# Fitting a nanobody to an AraC-type domain

Let's begin with the surface our nanobody covers: a stretch of β-strands and adjoining loops, where hydrophobic side chains mingle with polar and charged ones. It belongs to an AraC-type arabinose-binding/dimerisation domain-containing protein from Saccharomonospora. Every structure and outcome here is a computed prediction, untested by experiment.

Here is the target: MSRGPHRELLVLDAGESRDYEPDAWAGLLVVVATGELELETVHGQRQRFAHGSVLTLAGLPLRALRASAPTTLITVGLR

And here is the starting binder, our first lead: EVQLQESGGGLVQAGGSLRLSCAASGSTSRILIMGWYRQAPGKQREVVAVITRDGSTYYVDSVKGRFTISRDNAKNTVYLQMNSLKPEDTAVYYCNVLLRGELPSHEWGKGTLVTVSS

This is the structural model for those sequences.
């Protein structure tokens, strides 16, 4: 039995890029709290999500996550 | 396609309450997250609250303790109970959904206007 929703902060530095690791995002709600998250698809398309965006990332055809400016994500564990 | 209909906005004095509703129709079986967002004049749209199918919630800090999001999965309807309203809560409120396996849509409905007078 899990405890209630668990909330964590994840910070991306300006210019940071991370390979997409699908298992790292399983069961997480992701909120862009500050900055802007850029997602790159496996086909090379890029989409940007400014602060206030709400995402889940598991099971998407993504290659990378990027931040052009300092970006803070809040991740919330789903029960 | 999912169609969304917001309702429940209006004019209320500071300290008052309103309850917003948003009914989803169409291809609703894929809805993972329902949420409320708001846009004040001259500002960017921001998340207010979201709720997952399993009942997990997130609230922006400025509304914690005052707003409660809930959903009725059988009706595919999300509600926002807004208590202790402040003039800074004045905005057009929008609902939106996140579909399983998709990135957020940039398409928004007309929303419902909430005006809080002092």
């Amino acid at each position: 039995m899990s405890r209630g929703p668990h909330r964590e902060l994840l910070v991306l530095d300006a210019g940071e890029s991370r390979d997409y690791e699908p298992d790292a995002w399983a069961g997480l709600l992701v909120v862009v709290a500050t900055g802007e998250l850029e997602l790159e698809t496996v086909h090379g398309q890029r989409q940007r999500f400014a602060h206030g965006s709400v995402l889940t990332l598991a099971g998407l055809p993504l290659r990378a996550l990027r931040a052009s400016a300092p970006t803070t994500l809040i991740t919330v564990g789903l029960r | 396609e999912v169609q969304l209909q917001e309702s429940g906005g209006g004019l209320v004095q500071a300290g008052g309450s309103l309850r917003l509703s948003c009914a989803a129709s169409g291809s609703t079986s894929r809805i993972l997250i329902m949420g409320w967002y708001r846009q004040a004049p001259g500002k960017q749209r921001e998340v207010v609250a979201v709720i997952t199918r399993d009942g997990s919630t997130y609230y922006v800090d400025s509304v914690k303790g005052r707003f409660t999001i809930s959903r009725d999965n059988a009706k595919n309807t999300v509600y926002l109970q807004m208590n202790s309203l402040k003039p800074e809560d004045t905005a057009v409120y929008y609902c939106n959904v996140l579909l399983r396996g998709e990135l957020p849509s940039h398409e928004w409905g007309k929303g419902t206007l909430v005006t809080v007078s002092s």

Numbering runs sequentially along each chain, without antibody conventions.

## 1. D54E

The binder's Asp54, in CDR2, only grazes target Arg79. The variant probably binds about as tightly as the current lead, which stays. Glutamate brushes target Leu78 and Arg79 but forms no salt bridge, so the extra length seems to buy little.

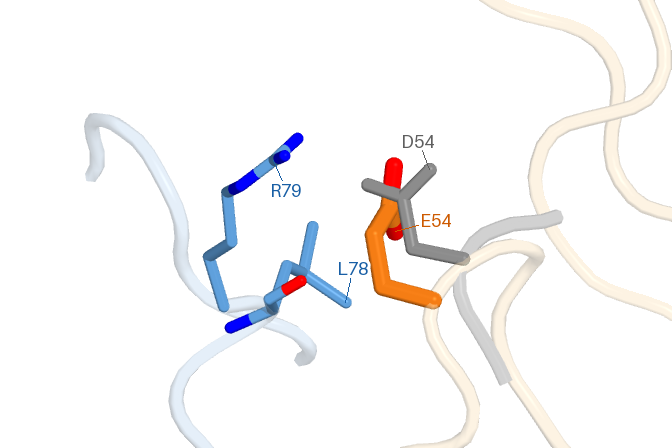
D54E beside target Leu78 and Arg79, with the old side chain gray, the new one orange and target residues blue. In every panel, a dashed line is a polar contact in that particular model; the text follows the consensus of the predictions, so the two can differ.

## 2. I33F

In CDR1, Ile33 rests against target Leu29. In predicted binding, the current lead has a large advantage over I33F. No reliable pose emerges; perhaps the ring is too bulky here.

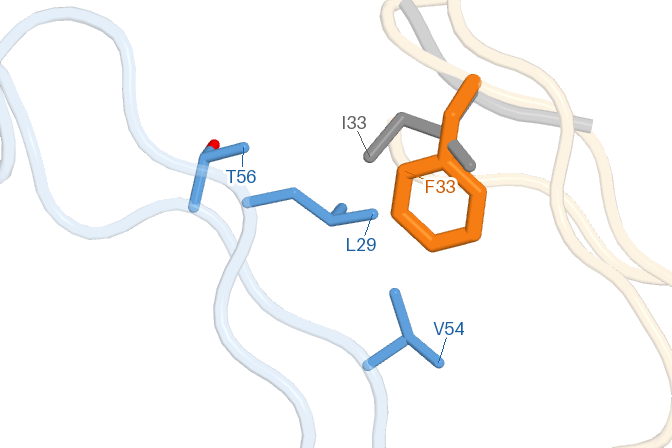
I33F laid onto the earlier pose, with target Leu29, Val54 and Thr56.

## 3. L32V/G55P

The binder's Leu32, in CDR1, leans on target Thr56, while its Gly55, in CDR2, has no lasting contact. With both mutations, the binder is predicted to underperform the current lead. Its placement becomes uncertain. Valine shortens the reach and proline restricts the backbone, so either could be responsible.

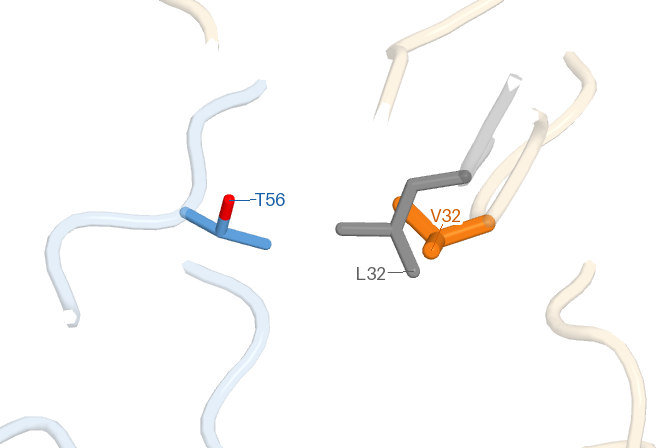
L32V near target Thr56.

## 4. Y58G

Tyr58 in CDR2 lies against target Val31 and Ile74. Y58G leaves the modelled hold far looser than the current lead's, with no dependable pose. Glycine presumably uncovers that hydrophobic patch and may also destabilize the binder's strand.

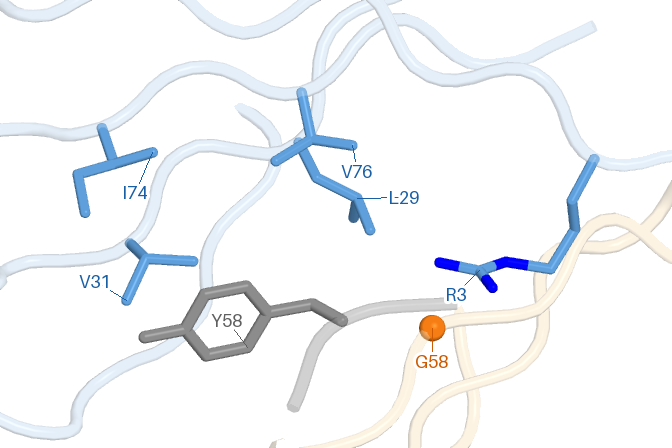
Y58G with target Leu29, Val31, Ile74 and Val76.

## 5. E102S

Now to CDR3, where Glu102 just brushes target Leu60. All told, E102S is predicted to bind more strongly, and it becomes the current lead.

Serine itself makes only glancing contacts, but its surroundings shift. The binder's Leu103 trades target Phe49 and Leu60 for Thr41, and framework Tyr37 hydrogen-bonds to the backbone of target Gly52. Removing a charge beside hydrophobic surface may let the binder settle better.

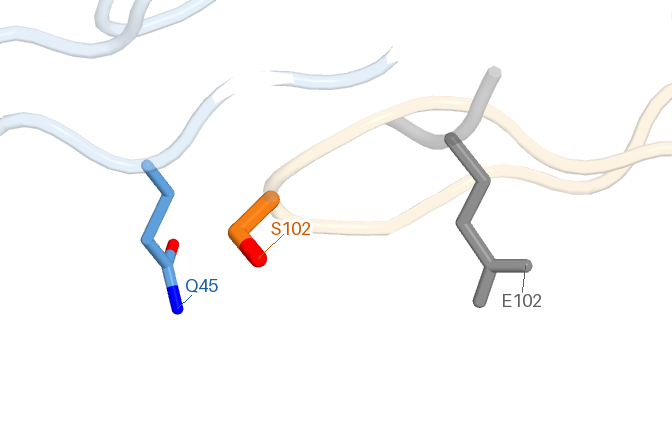
E102S near target Gln45, with the old binder laid onto the new pose.

## 6. T57E/Y58F

In CDR2, Thr57 skims target Pro5, and Tyr58 now sits against target Arg7, Val31 and Val76. The pair probably leaves binding about as tight, so we keep the current lead. Glutamate finds no steady partner, while phenylalanine keeps those contacts and adds target Leu29. The ring seems to matter more than its hydroxyl.

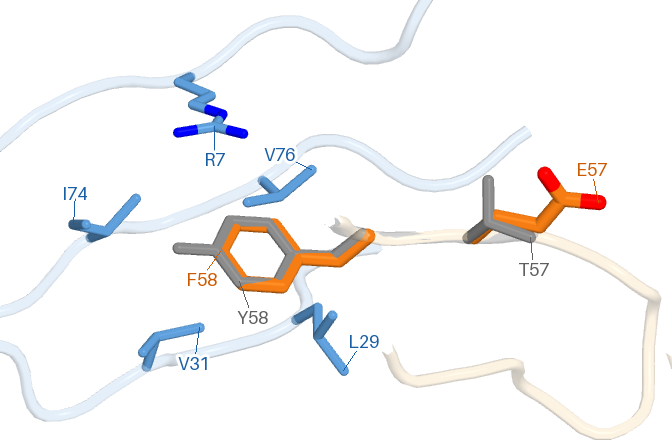
T57E/Y58F with target Arg7, Leu29, Val31 and Val76.

## 7. D54S/Y58F

This variant combines the same ring swap, over target Arg7, Val31 and Val76, with a mutation of binder Asp54, at the fringe of target Arg79. Against the current lead, predicted binding is roughly a tie, and neither mutation is kept. Serine has no stable contact, and phenylalanine retains only target Val31. The charge at binder position 54 appears dispensable.

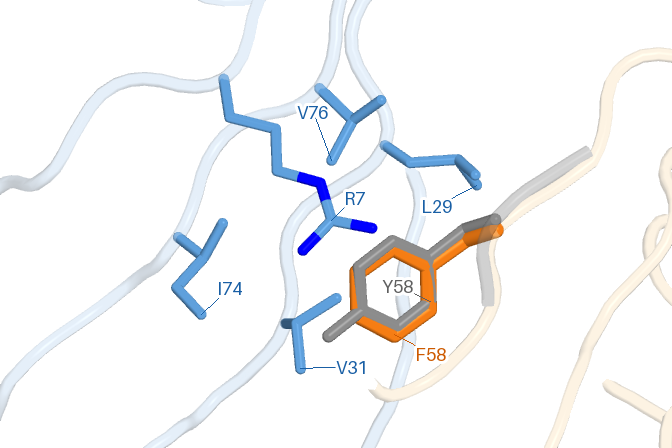
Y58F with target Arg7, Val31 and Val76.

## 8. L103M

CDR3's Leu103 nestles against target Leu39, Thr41, Gln45 and Gln47. With L103M in place, the binder outperforms the current lead in the prediction and replaces it.

Methionine gives up target Thr41 but reaches Arg46 and Phe49. Its longer, unbranched chain may adapt better to this partly polar surface, and sulfur often sits well against aromatic rings.

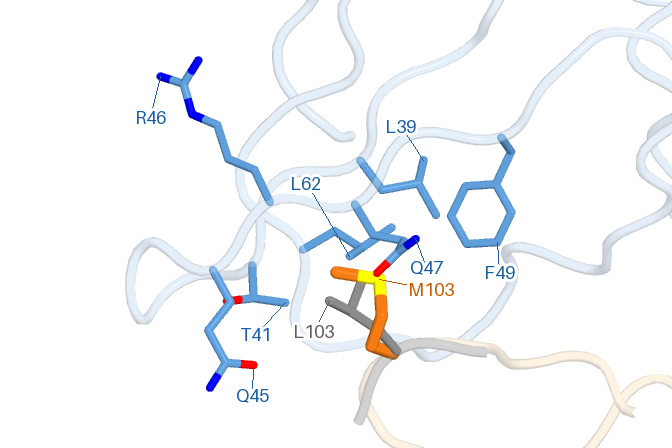
L103M among target Leu39, Thr41, Gln45, Arg46, Gln47 and Phe49.

## 9. G101V

Gly101, also in CDR3, makes only slight contact with target Leu60. G101V leaves the computed hold much looser than the current lead's. Valine finds no steady partner, and the binder's Met103 and Pro104 lose target Phe49 and Leu55, respectively. A branched residue may distort the loop.

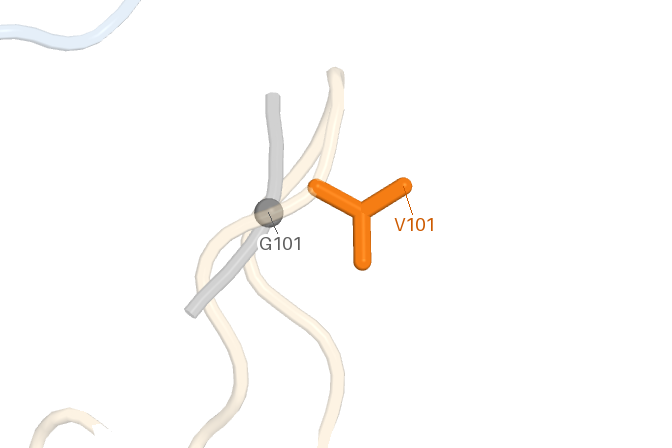
G101V, with no target residue close enough to draw.

## 10. G101N

Next, asparagine replaces that same glycine beside target Leu60. Overall, this variant is expected to bind far more weakly than the current lead. Asparagine still grazes the leucine, but contacts shift elsewhere, with binder Tyr58 losing target Leu29. Since polar and hydrophobic replacements both suffer, the loop may need glycine's backbone freedom.

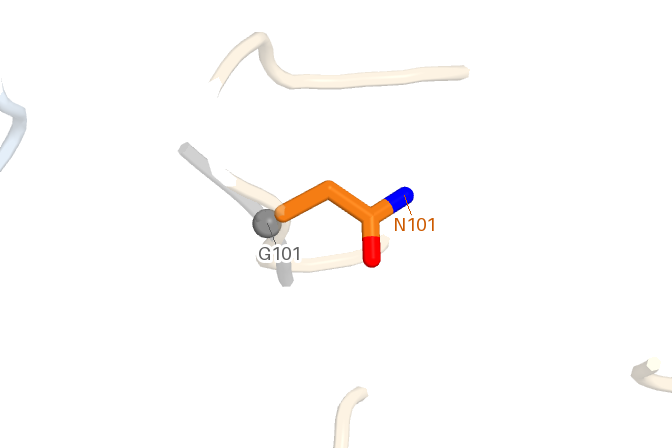
G101N, with no target residue within drawing range.

## 11. H106L

His106 in CDR3 lies against target Phe49 and hydrogen-bonds to the backbone of target Val54. H106L probably leaves the binder binding much less tightly than the current lead. Leucine still meets the phenylalanine but cannot make the hydrogen bond, suggesting that hydrophobic contact alone is insufficient here.

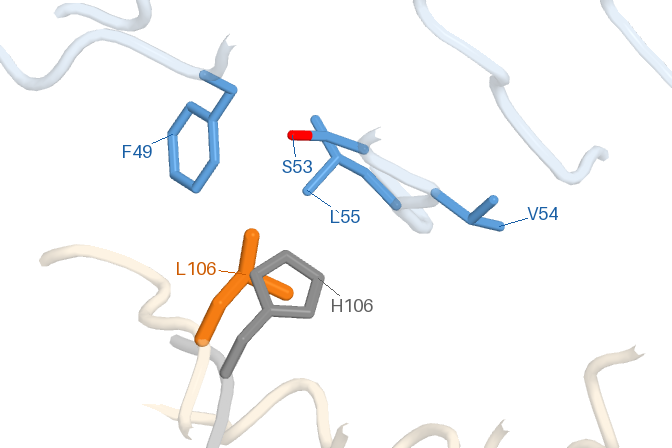
H106L with target Phe49, Val54 and Leu55.

## 12. S102D/P104I

In CDR3, Ser102 now rests on target Pro61, and Pro104 on target Leu39, Leu55 and Leu60. Predicted binding favors the current lead by a wide margin.

Aspartate hardly meets the target proline. Yet isoleucine keeps those leucines and adds target Phe49 and a backbone hydrogen bond to target Gln47, so contacts alone explain little. The restored charge or the loss of proline's rigidity could be the cost.

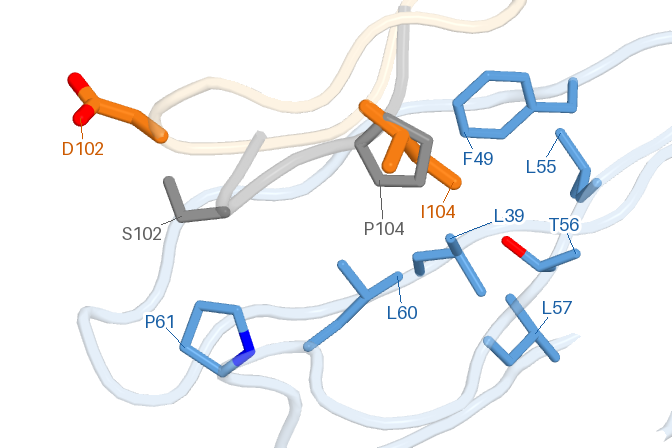
S102D/P104I with target Leu39, Phe49, Leu55, Leu60 and Pro61.

## 13. L98R

Leu98, early in CDR3, presses against target Leu55. With L98R, the modelled binder falls far short of the current lead and has no trustworthy pose. Burying a long, charged side chain against hydrophobic surface is likely expensive.

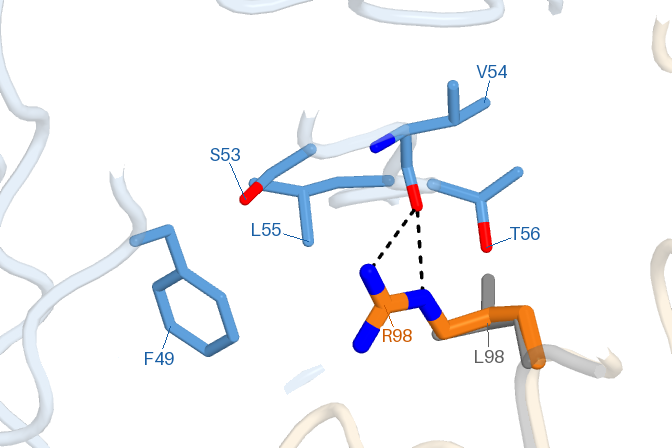
L98R with target Phe49, Val54, Leu55 and Thr56.

## 14. I33V

Back in CDR1, Ile33 now only brushes target Leu29, Val54 and Thr56. I33V leaves the predicted hold about as it was, and the current lead stays. Valine makes the same light contacts. This position seems to tolerate trimming better than added bulk.

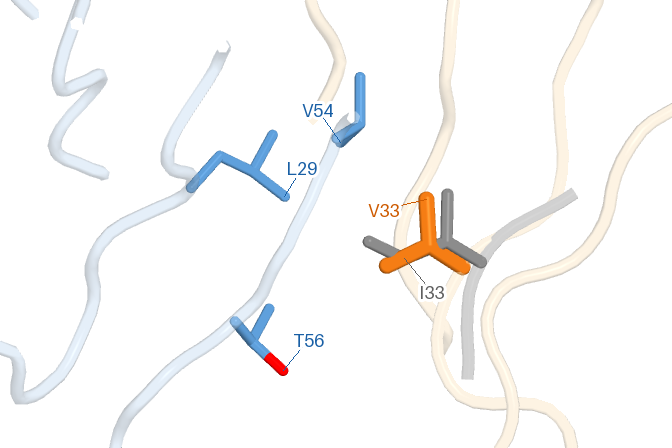
I33V with target Leu29, Val54 and Thr56.

## 15. Y59D/H106Y

Tyr59 in CDR2 hydrogen-bonds through its backbone to target Arg7, while binder His106 contacts target Phe49 and bonds to the Val54 backbone. Taken together, the mutations are predicted to strengthen binding, and this variant becomes the current lead.

Aspartate keeps the backbone bond and adds a salt bridge with target Arg7. Tyrosine preserves both of histidine's interactions, and binder Pro104 regains target Phe49. Either mutation could help, and we cannot divide the credit.

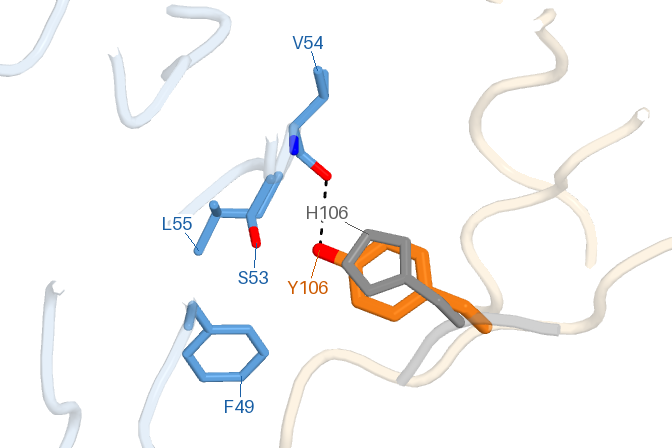
H106Y with target Phe49, Val54 and Leu55.

## 16. Y58F

Here binder Tyr58, resting on target Arg7 and Val31, is mutated on its own. The variant probably binds about as tightly, so the current lead remains. Phenylalanine keeps both contacts and adds target Ile74, again suggesting that the hydroxyl contributes little.

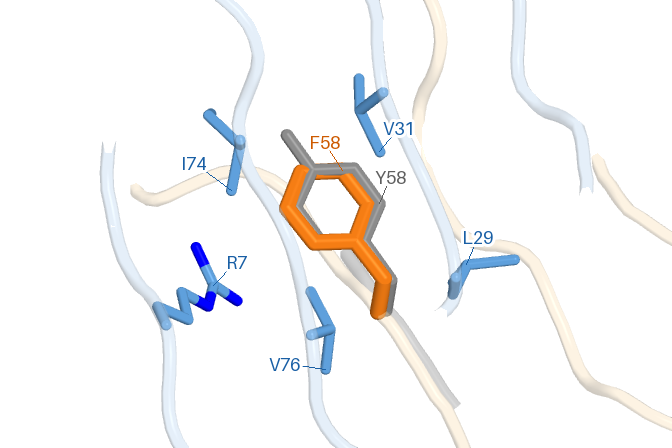
Y58F with target Arg7, Val31 and Ile74.

## What this target wants

Our best design carries Y59D/E102S/L103M/H106Y. It has a confidently modelled interface and is predicted to bind far better than the starting binder.

Its sequence is: EVQLQESGGGLVQAGGSLRLSCAASGSTSRILIMGWYRQAPGKQREVVAVITRDGSTYDVDSVKGRFTISRDNAKNTVYLQMNSLKPEDTAVYYCNVLLRGSMPSYEWGKGTLVTVSS

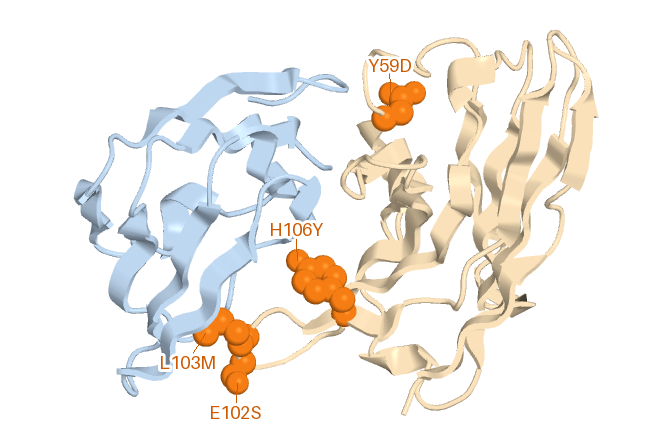
The final complex, with the target pale blue, the binder pale orange and the mutated side chains as orange spheres.

The predictions favor a CDR3 that covers target Leu39, Phe49, Leu55 and Leu60 with the binder's hydrophobic Leu98, flexible Met103 and rigid Pro104. In that loop, they favor glycine at 101, a small neutral residue at 102, and a ring at 106 that can hydrogen-bond to the backbone of target Val54.

In CDR2, they favor an aromatic residue at 58 over target Val31. Aspartate at binder position 59 joins framework Asp61 in pairing with target Arg7, although its benefit appears only alongside H106Y. The binder's framework Val47 and CDR2 Val50 cover target Val54, but go untested.

Finally, the predictions argue against a bulky ring at binder position 33, stripping the ring from 58, arginine at 98, valine or asparagine at 101, and losing the hydrogen bond at 106.